Side-chain preferences of a nanobody against an HxlR-type helix-turn-helix protein

A protein surface that mixes charged and nonpolar groups poses a problem of desolvation: a binder gains by covering hydrocarbon, but must compensate each polar group that it strips of water. The site examined here, on a bacterial HTH hxlR-type domain-containing protein, presented such a mixture across helices, strands and loops. All structures and judgements of binding below were predicted by computation, and none was measured.

Target sequence: MKTEKKGLWEELRQDFMQTGGCPVSATIAVIGGKWKPVILYLISHEINRFGEMHGMICGISKKMLTDQLRELERDGIIERKVFAEMPPRVEYYMTEKGRTLRPIILSMREWGLKYAFGEGH

Starting nanobody sequence: EVQLVESGGGLVQPGGSLTLSCAASGSIPSDDVMAWYRQAPGKKRELVAGIFRDGSTVYADSVKGRFTISRDNAKNSVYLQMNSLRAEDTAVYYCAVYDPEFSEVTHWGQGTLVTVSS

In silico complex, binder last:
């Protein structure tokens, strides 16, 4: 009978053998950093125009927000939709792949509420 | 600094045609929307047509079917073909770079006058 520790060891080894690396690290490479999780949280709640996000995310520059959005788009997490109307406008949306990240983003928020703001430290 | 230089304005008769050109000079312009605006005497400047990086276009209702915007990315230029011109098309026409994310023009040209008159 495998112990829980021995079973975990085999799972980690199998992940490394199949992927050539750590799956947790691979996820961080896509959504990690100061800004990307917050950007994804806002987009998932329909706060999805550049000016809205720039106004809500304290301290982010226009250049940084642009770069972050382009990286998320490049990684297939969001898509940029241009509405050819008069005047033209742009909105950002979660892709099907991007929407699978919602539980992760919500868990980050829940942890932050409990331990970063709730403990009085 | 980006500079936009319009050309091709002039006097035409009603029903006539004219092609406006806009060349960007100085630095490479943004990949935002390249646009034409116009301002008739005593009126506010209005958006006439826009063209995106991917070639998609938008037009004011007043010019649909008569005006065509196009761009040449290699020459860093944008064009406005104006057909079936009417007296109400008389205006100063401005080339512009429009940022749809902030809904604002970031650069203006100096303008070129189009007069439609008998």
């Amino acid at each position: 009978m495998k112990t829980e520790k021995k079973g975990l060891w085999e799972e980690l080894r199998q992940d490394f053998m199949q992927t050539g690396g750590c799956p947790v690290s691979a996820t961080i490479a896509v959504i990690g950093g100061k800004w990307k999780p917050v950007i994804l949280y806002l987009i998932s709640h329909e706060i999805n125009r550049f000016g809205e996000m720039h106004g809500m995310i304290c301290g982010i520059s226009k250049k940084m927000l642009t770069d972050q959005l382009r990286e998320l788009e490049r990684d297939g997490i969001i898509e940029r939709k241009v509405f050819a109307e008069m005047p033209p406008r742009v909105e950002y949306y979660m892709t099907e792949k991007g929407r699978t990240l919602r539980p992760i983003i919500l868990s980050m928020r829940e942890w932050g509420l409990k331990y970063a703001f709730g403990e009085g430290h | 600094e980006v500079q936009l230089v319009e050309s091709g304005g002039g006097l035409v008769q009603p029903g006539g045609s004219l092609t406006l050109s806009c060349a960007a000079s100085g630095s490479i312009p943004s990949d935002d929307v390249m646009a034409w605006y116009r301002q008739a005497p005593g009126k506010k400047r209005e958006l006439v047509a826009g063209i995106f990086r991917d070639g998609s276009t938008v037009y004011a209702d007043s010019v649909k079917g008569r005006f065509t915007i196009s761009r040449d990315n290699a020459k860093n230029s944008v064009y406005l073909q104006m057909n079936s011109l009417r007296a109400e098309d008389t205006a100063v026409y401005y080339c512009a770079v429009y940022d749809p994310e902030f809904s604002e023009v970031t650069h203006w040209g100096q303008g070129t006058l189009v007069t439609v008159s008998s």

Residues were numbered sequentially along each chain, without an antibody numbering scheme. Each round applied an edit to the incumbent, the best-ranked nanobody at that point. The first incumbent was the starting design, which could not be placed on the target with confidence.

1. The CDR3 edit p.Tyr98Glu was predicted to be neutral. It exchanged a large aromatic side chain for a flexible acid, but neither version of the nanobody had a reliable pose, so no contacts could be compared. Tyr98 was retained.

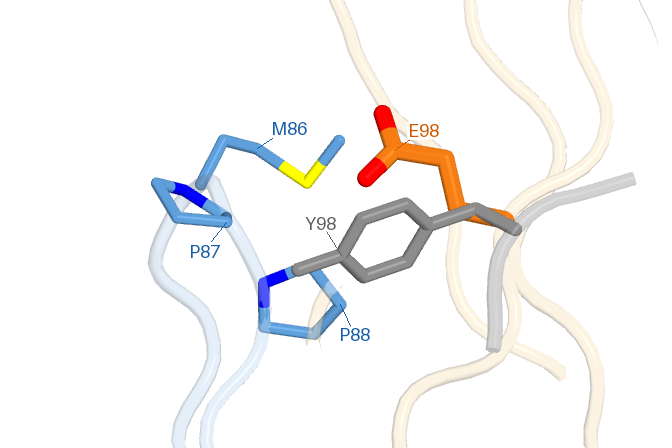
The p.Tyr98Glu edit, with the old side chain in gray, the new one in orange, and target residues Met86, Pro87 and Pro88 in blue. Only one of the repeated predictions is pictured each time, with dashes for its possible hydrogen bonds; only those that persist from model to model count as bonds in the text.

2. With p.Glu101Leu, also in CDR3, the design ranked lower, and the edit was dropped. Leucine offered similar bulk without a charge, which suggested that the carboxylate was useful, although the complex was too uncertain before and after to identify a partner for it.

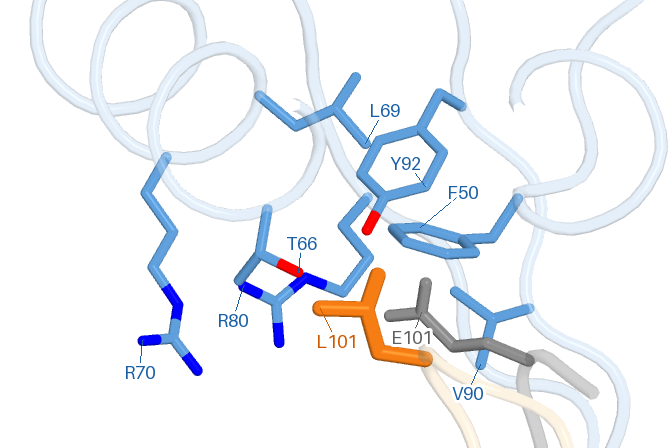
The p.Glu101Leu edit, shown with target residues including Phe50, Arg80, Val90 and Tyr92.

3. At the next CDR3 position, p.Phe102Gln left the ranking essentially unchanged. Replacing the hydrophobic ring with a polar amide did not resolve how the nanobody sat on the target, and the incumbent kept its phenylalanine.

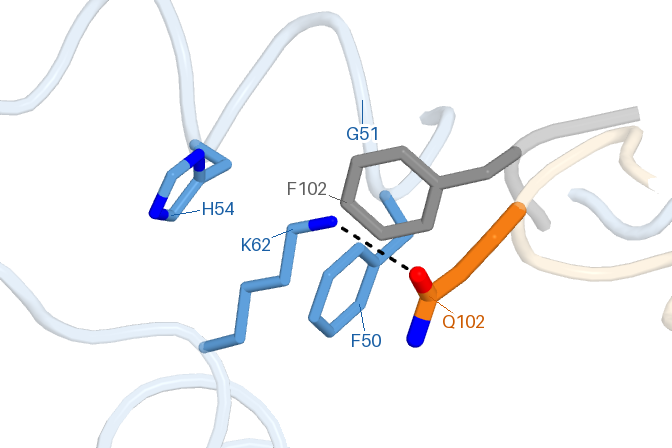
Target residues Phe50, Gly51, His54 and Lys62 around the p.Phe102Gln edit.

4. The predicted effect of p.Phe52Glu, in CDR2, was negative. A carboxylate is much costlier to bury than a phenyl ring, which may have mattered, but neither design gave dependable contacts against which to check that idea. Phe52 stayed.

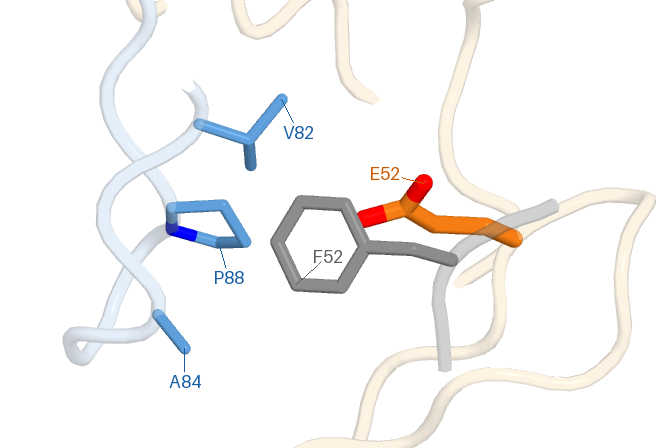
The p.Phe52Glu edit beside target residues Val82, Ala84 and Pro88.

5. The edit p.Pro100Trp was predicted to be deleterious and was set aside. It removed a backbone constraint from CDR3 while adding a very large side chain. Either could have been responsible, since the binding mode remained undefined with both residues.

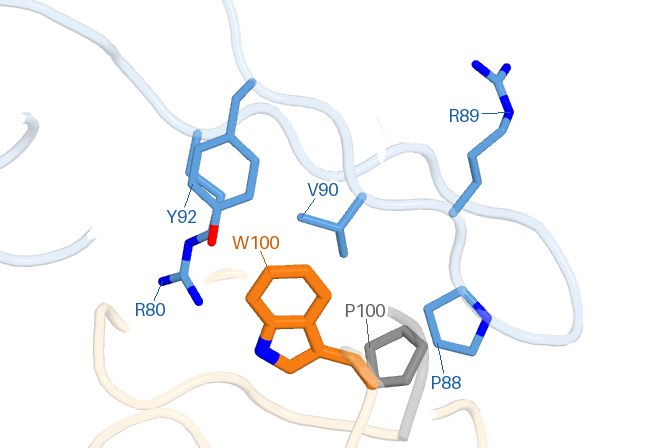
The p.Pro100Trp edit with Arg80, Pro88, Arg89, Val90 and Tyr92 of the target.

6. In CDR2, p.Thr57Ile ranked about level with the incumbent and was not adopted. Isoleucine preserved the branched shape of threonine while removing its hydroxyl. No trustworthy interface was available for either design.

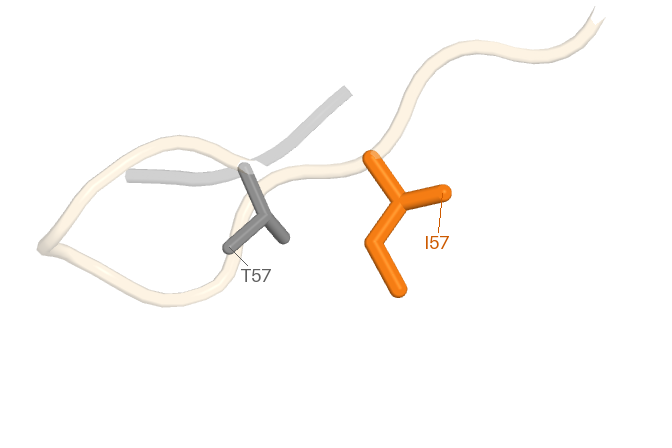
The p.Thr57Ile edit, with no target residue near enough to be drawn.

7. The neighbouring CDR2 edit, p.Val58His, ranked lower. A compact aliphatic group gave way to a larger, polar ring, so size or polarity was a plausible cause, though neither pose was secure enough to tell. The starting design remained the incumbent.

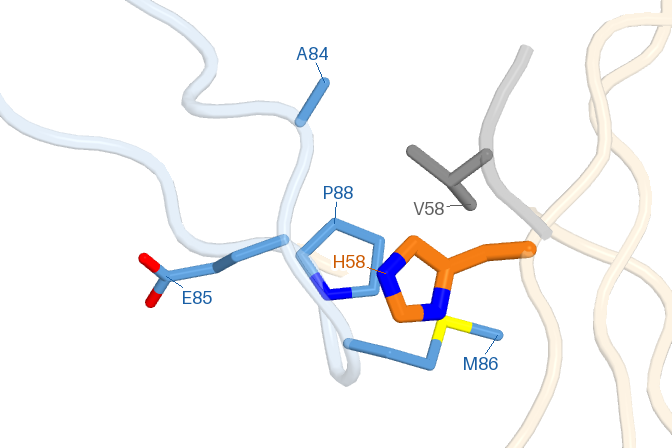
Target residues Ala84, Glu85, Met86 and Pro88 near the p.Val58His edit.

8. The CDR2 edit p.Tyr59Met was predicted to be beneficial and was carried forward. Whereas the tyrosine design had lacked a credible pose, this variant could be placed on the target, with binder Met59 just grazing target Met86. A flexible thioether may have been easier to accommodate beside that loop than a rigid phenol, but so slight a contact did not by itself explain the gain.

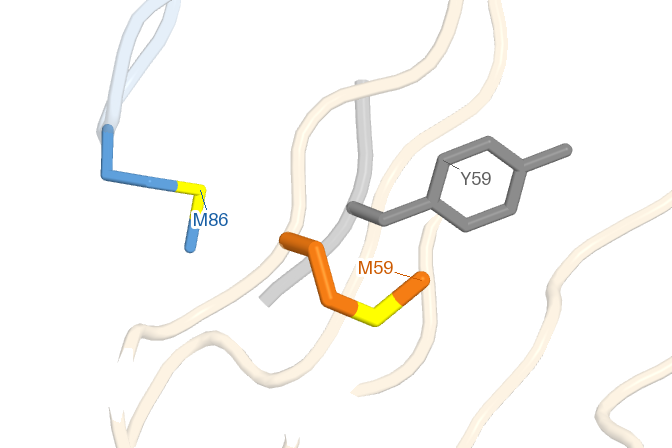
The p.Tyr59Met edit and target residue Met86.

9. For p.Pro100Glu, the predicted effect was negative. In the incumbent, this CDR3 proline rested against target Pro88, Arg89 and Val90, where a loop ran into a strand; with glutamate, the complex could no longer be modelled confidently. Because tryptophan had also ranked lower, the likely common factor was the loss of proline's compact, constrained ring. Pro100 was kept.

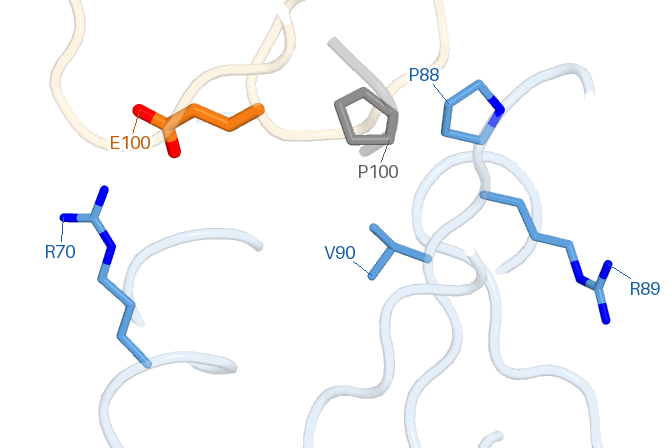
The p.Pro100Glu variant laid onto the earlier design's pose, with target residues Arg70, Pro88, Arg89 and Val90.

10. The variant carrying p.Ser56Thr ranked higher and became the incumbent. Ser56 in CDR2 had made no persistent contact with the target, whereas threonine brushed target Ala84. The added methyl group might have supplied a little nonpolar contact or steadied the loop, but the marginal contact left the cause open.

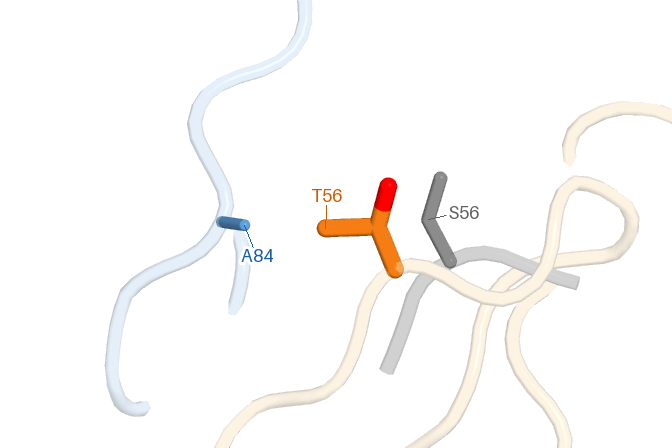
The p.Ser56Thr edit next to target residue Ala84.

11. The edit p.Glu101Trp was predicted to be strongly deleterious and was rejected. Binder Glu101 had lain against target Phe50 and Tyr92, forming a salt bridge with Arg80 and a hydrogen bond to Tyr92. With tryptophan, no reliable pose remained. Like leucine in round 2, the indole could not pair with arginine as a carboxylate does, and its bulk probably compounded the loss.

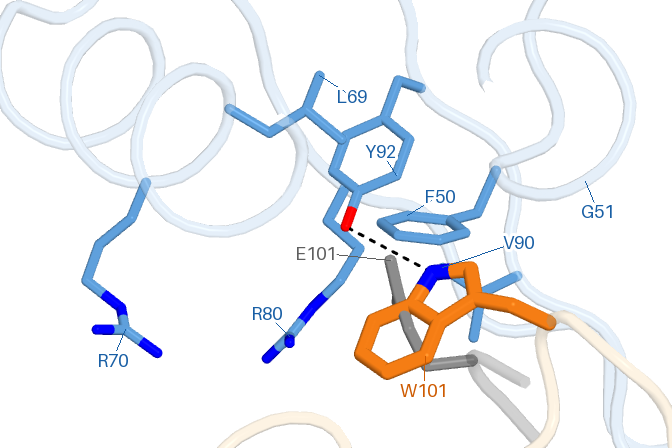
The p.Glu101Trp edit among target residues including Phe50, Arg80, Val90 and Tyr92.

12. A charge reversal in CDR2, p.Arg53Asp, was predicted to be neutral. Neither side chain engaged the target consistently, which probably explained the tolerance of so drastic a chemical change. Elsewhere, binder Pro100 picked up packing against target Arg89, a contact that came and went between models. The edit was not retained.

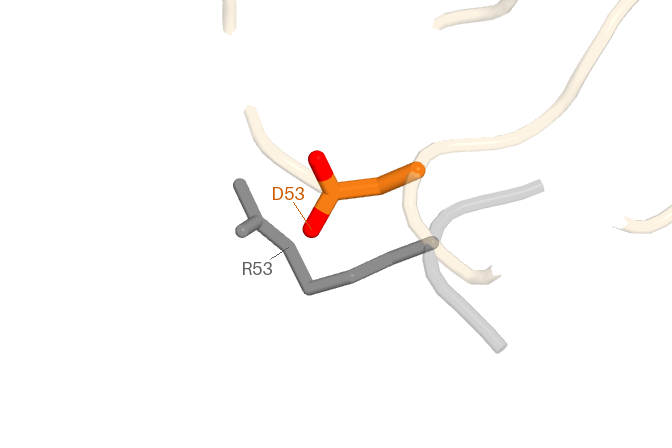
The p.Arg53Asp edit, for which no target residue lay close enough to be shown.

13. In CDR1, p.Val33Trp made no appreciable difference to the ranking. Valine had contacted target Pro88, and tryptophan spread over Met86 and Pro87 as well. However, binder Tyr98 lost its hydrogen bond to the backbone of target Pro88. The broader nonpolar contact may have been offset by that loss, and Val33 stayed.

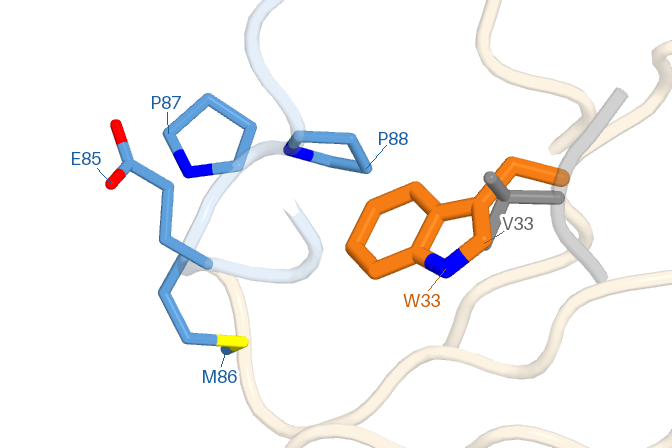
The p.Val33Trp edit with target residues Glu85, Met86, Pro87 and Pro88.

14. The predicted effect of p.Ser103Glu was positive, and the edit joined Met59 and Thr56 in the incumbent. The CDR3 serine had scarcely reached target Arg49, whereas the longer, negatively charged glutamate formed a salt bridge with it. Binder Pro100 also gained packing against target Arg89 and a main-chain hydrogen bond with the backbone of Val90. The new ion pair may therefore have helped seat CDR3 along the target strand.

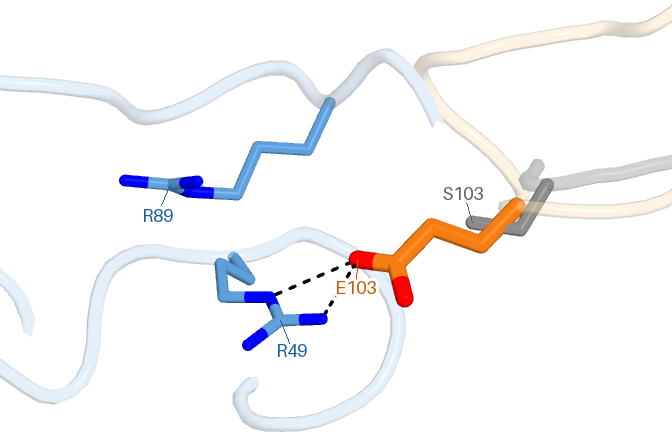
Target residues Arg49 and Arg89 beside the p.Ser103Glu edit.

15. With p.Val58Tyr, the design ranked far lower, and valine was retained. Binder Val58 had fitted against target Ala84, Glu85, Met86 and Pro88. Tyrosine lost the Ala84 contact, and the hydrogen bonds linking binder Tyr98 to target Pro88 and binder Pro100 to target Val90 also disappeared. Together with the histidine result, this suggested that a bulky ring here displaced the nanobody enough to disturb CDR3.

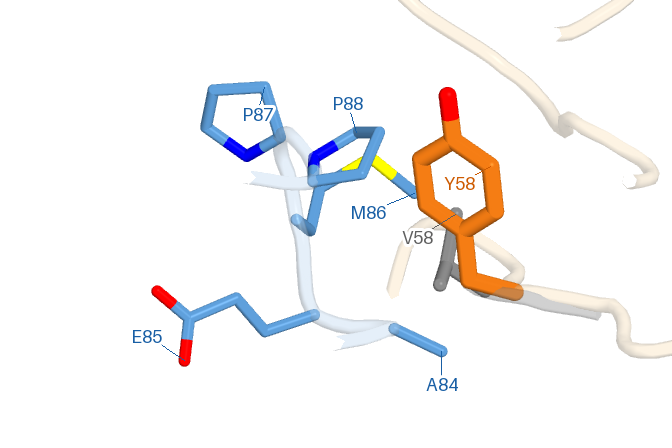
The p.Val58Tyr edit with the target segment from Ala84 to Pro88.

16. The edit p.Glu101Asp was predicted to be deleterious and was not kept. Aspartate preserved the salt bridge to target Arg80, the hydrogen bond to Tyr92 and the packing against Phe50 and Tyr92, but lost glutamate's contact with Val90. Binder Pro100 gave up its packing against target Arg89 and its backbone hydrogen bond with Val90, while binder Phe102 gained contact with target Lys62. The shorter acid apparently reached its partners only by drawing CDR3 out of position.

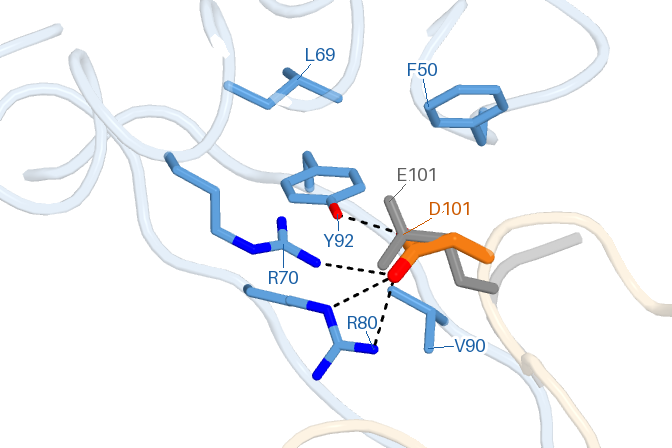
The p.Glu101Asp edit with target residues Phe50, Leu69, Arg70, Arg80, Val90 and Tyr92.

17. The edit p.Pro100Tyr had a strongly negative predicted effect, so the incumbent stood. Tyrosine still met target Pro88 and Val90 and newly reached Val82, but the Arg89 contact and the backbone hydrogen bond with Val90 were lost. Binder Val33 also parted from target Pro88. In keeping with the tryptophan and glutamate variants, proline seemed to provide a loop shape that larger, less constrained residues could not reproduce.

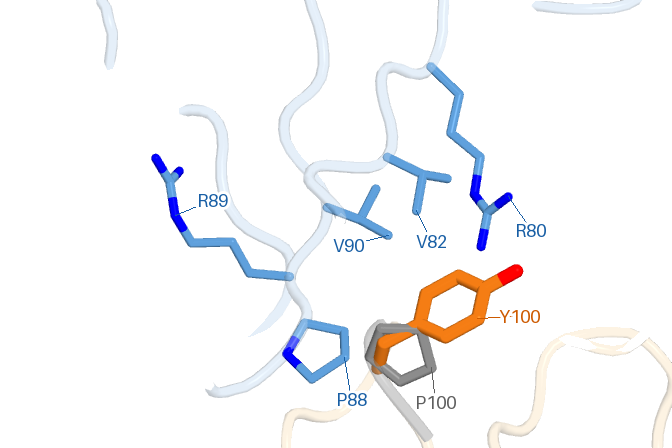
The p.Pro100Tyr edit with target residues Arg80, Val82, Pro88, Arg89 and Val90.

The best design overall combined p.Ser56Thr, p.Tyr59Met and p.Ser103Glu. It ranked far higher than the start, and its interface was predicted with moderate confidence.

Final nanobody sequence: EVQLVESGGGLVQPGGSLTLSCAASGSIPSDDVMAWYRQAPGKKRELVAGIFRDGTTVMADSVKGRFTISRDNAKNSVYLQMNSLRAEDTAVYYCAVYDPEFEEVTHWGQGTLVTVSS

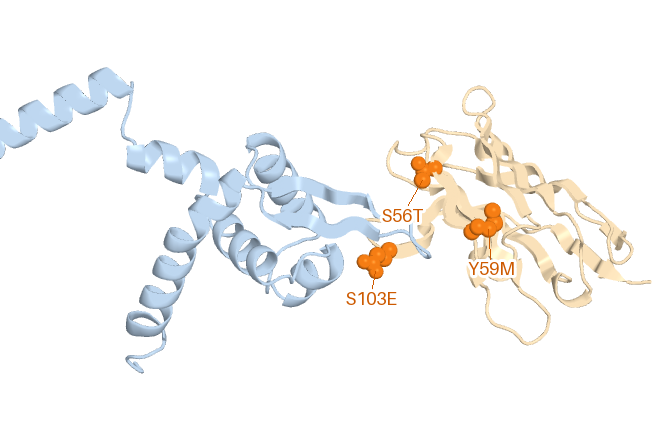
The whole final complex, with the target in pale blue, the binder in pale orange and the side chains that differ from the start as orange spheres.

The predictions favored a binder that met the target's arginines with acids of sufficient reach. Binder Glu101 paired with target Arg80 and hydrogen-bonded to Tyr92, while binder Glu103 paired with target Arg49. Binder Asp31 also formed a salt bridge with Arg80, although it was never varied, and binder Phe102 lay against target Phe50.

Along the target segment from Val82 to Val90, the predictions favored closely fitted, largely nonpolar side chains, above all the binder's compact Val58 and rigid Pro100, with phenylalanine preferred to an acid at position 52. Binder Val33, Tyr98 and the unvaried framework residue Leu47 completed this surface, and Thr56 and Met59 were preferred at its edge. The changes to avoid, on this computed evidence, were shortening or removing the acid at binder position 101, replacing Pro100, and placing a ring at position 58. Added bulk brought no predicted advantage where it cost the hydrogen bonds from Tyr98 or Pro100 to the target backbone.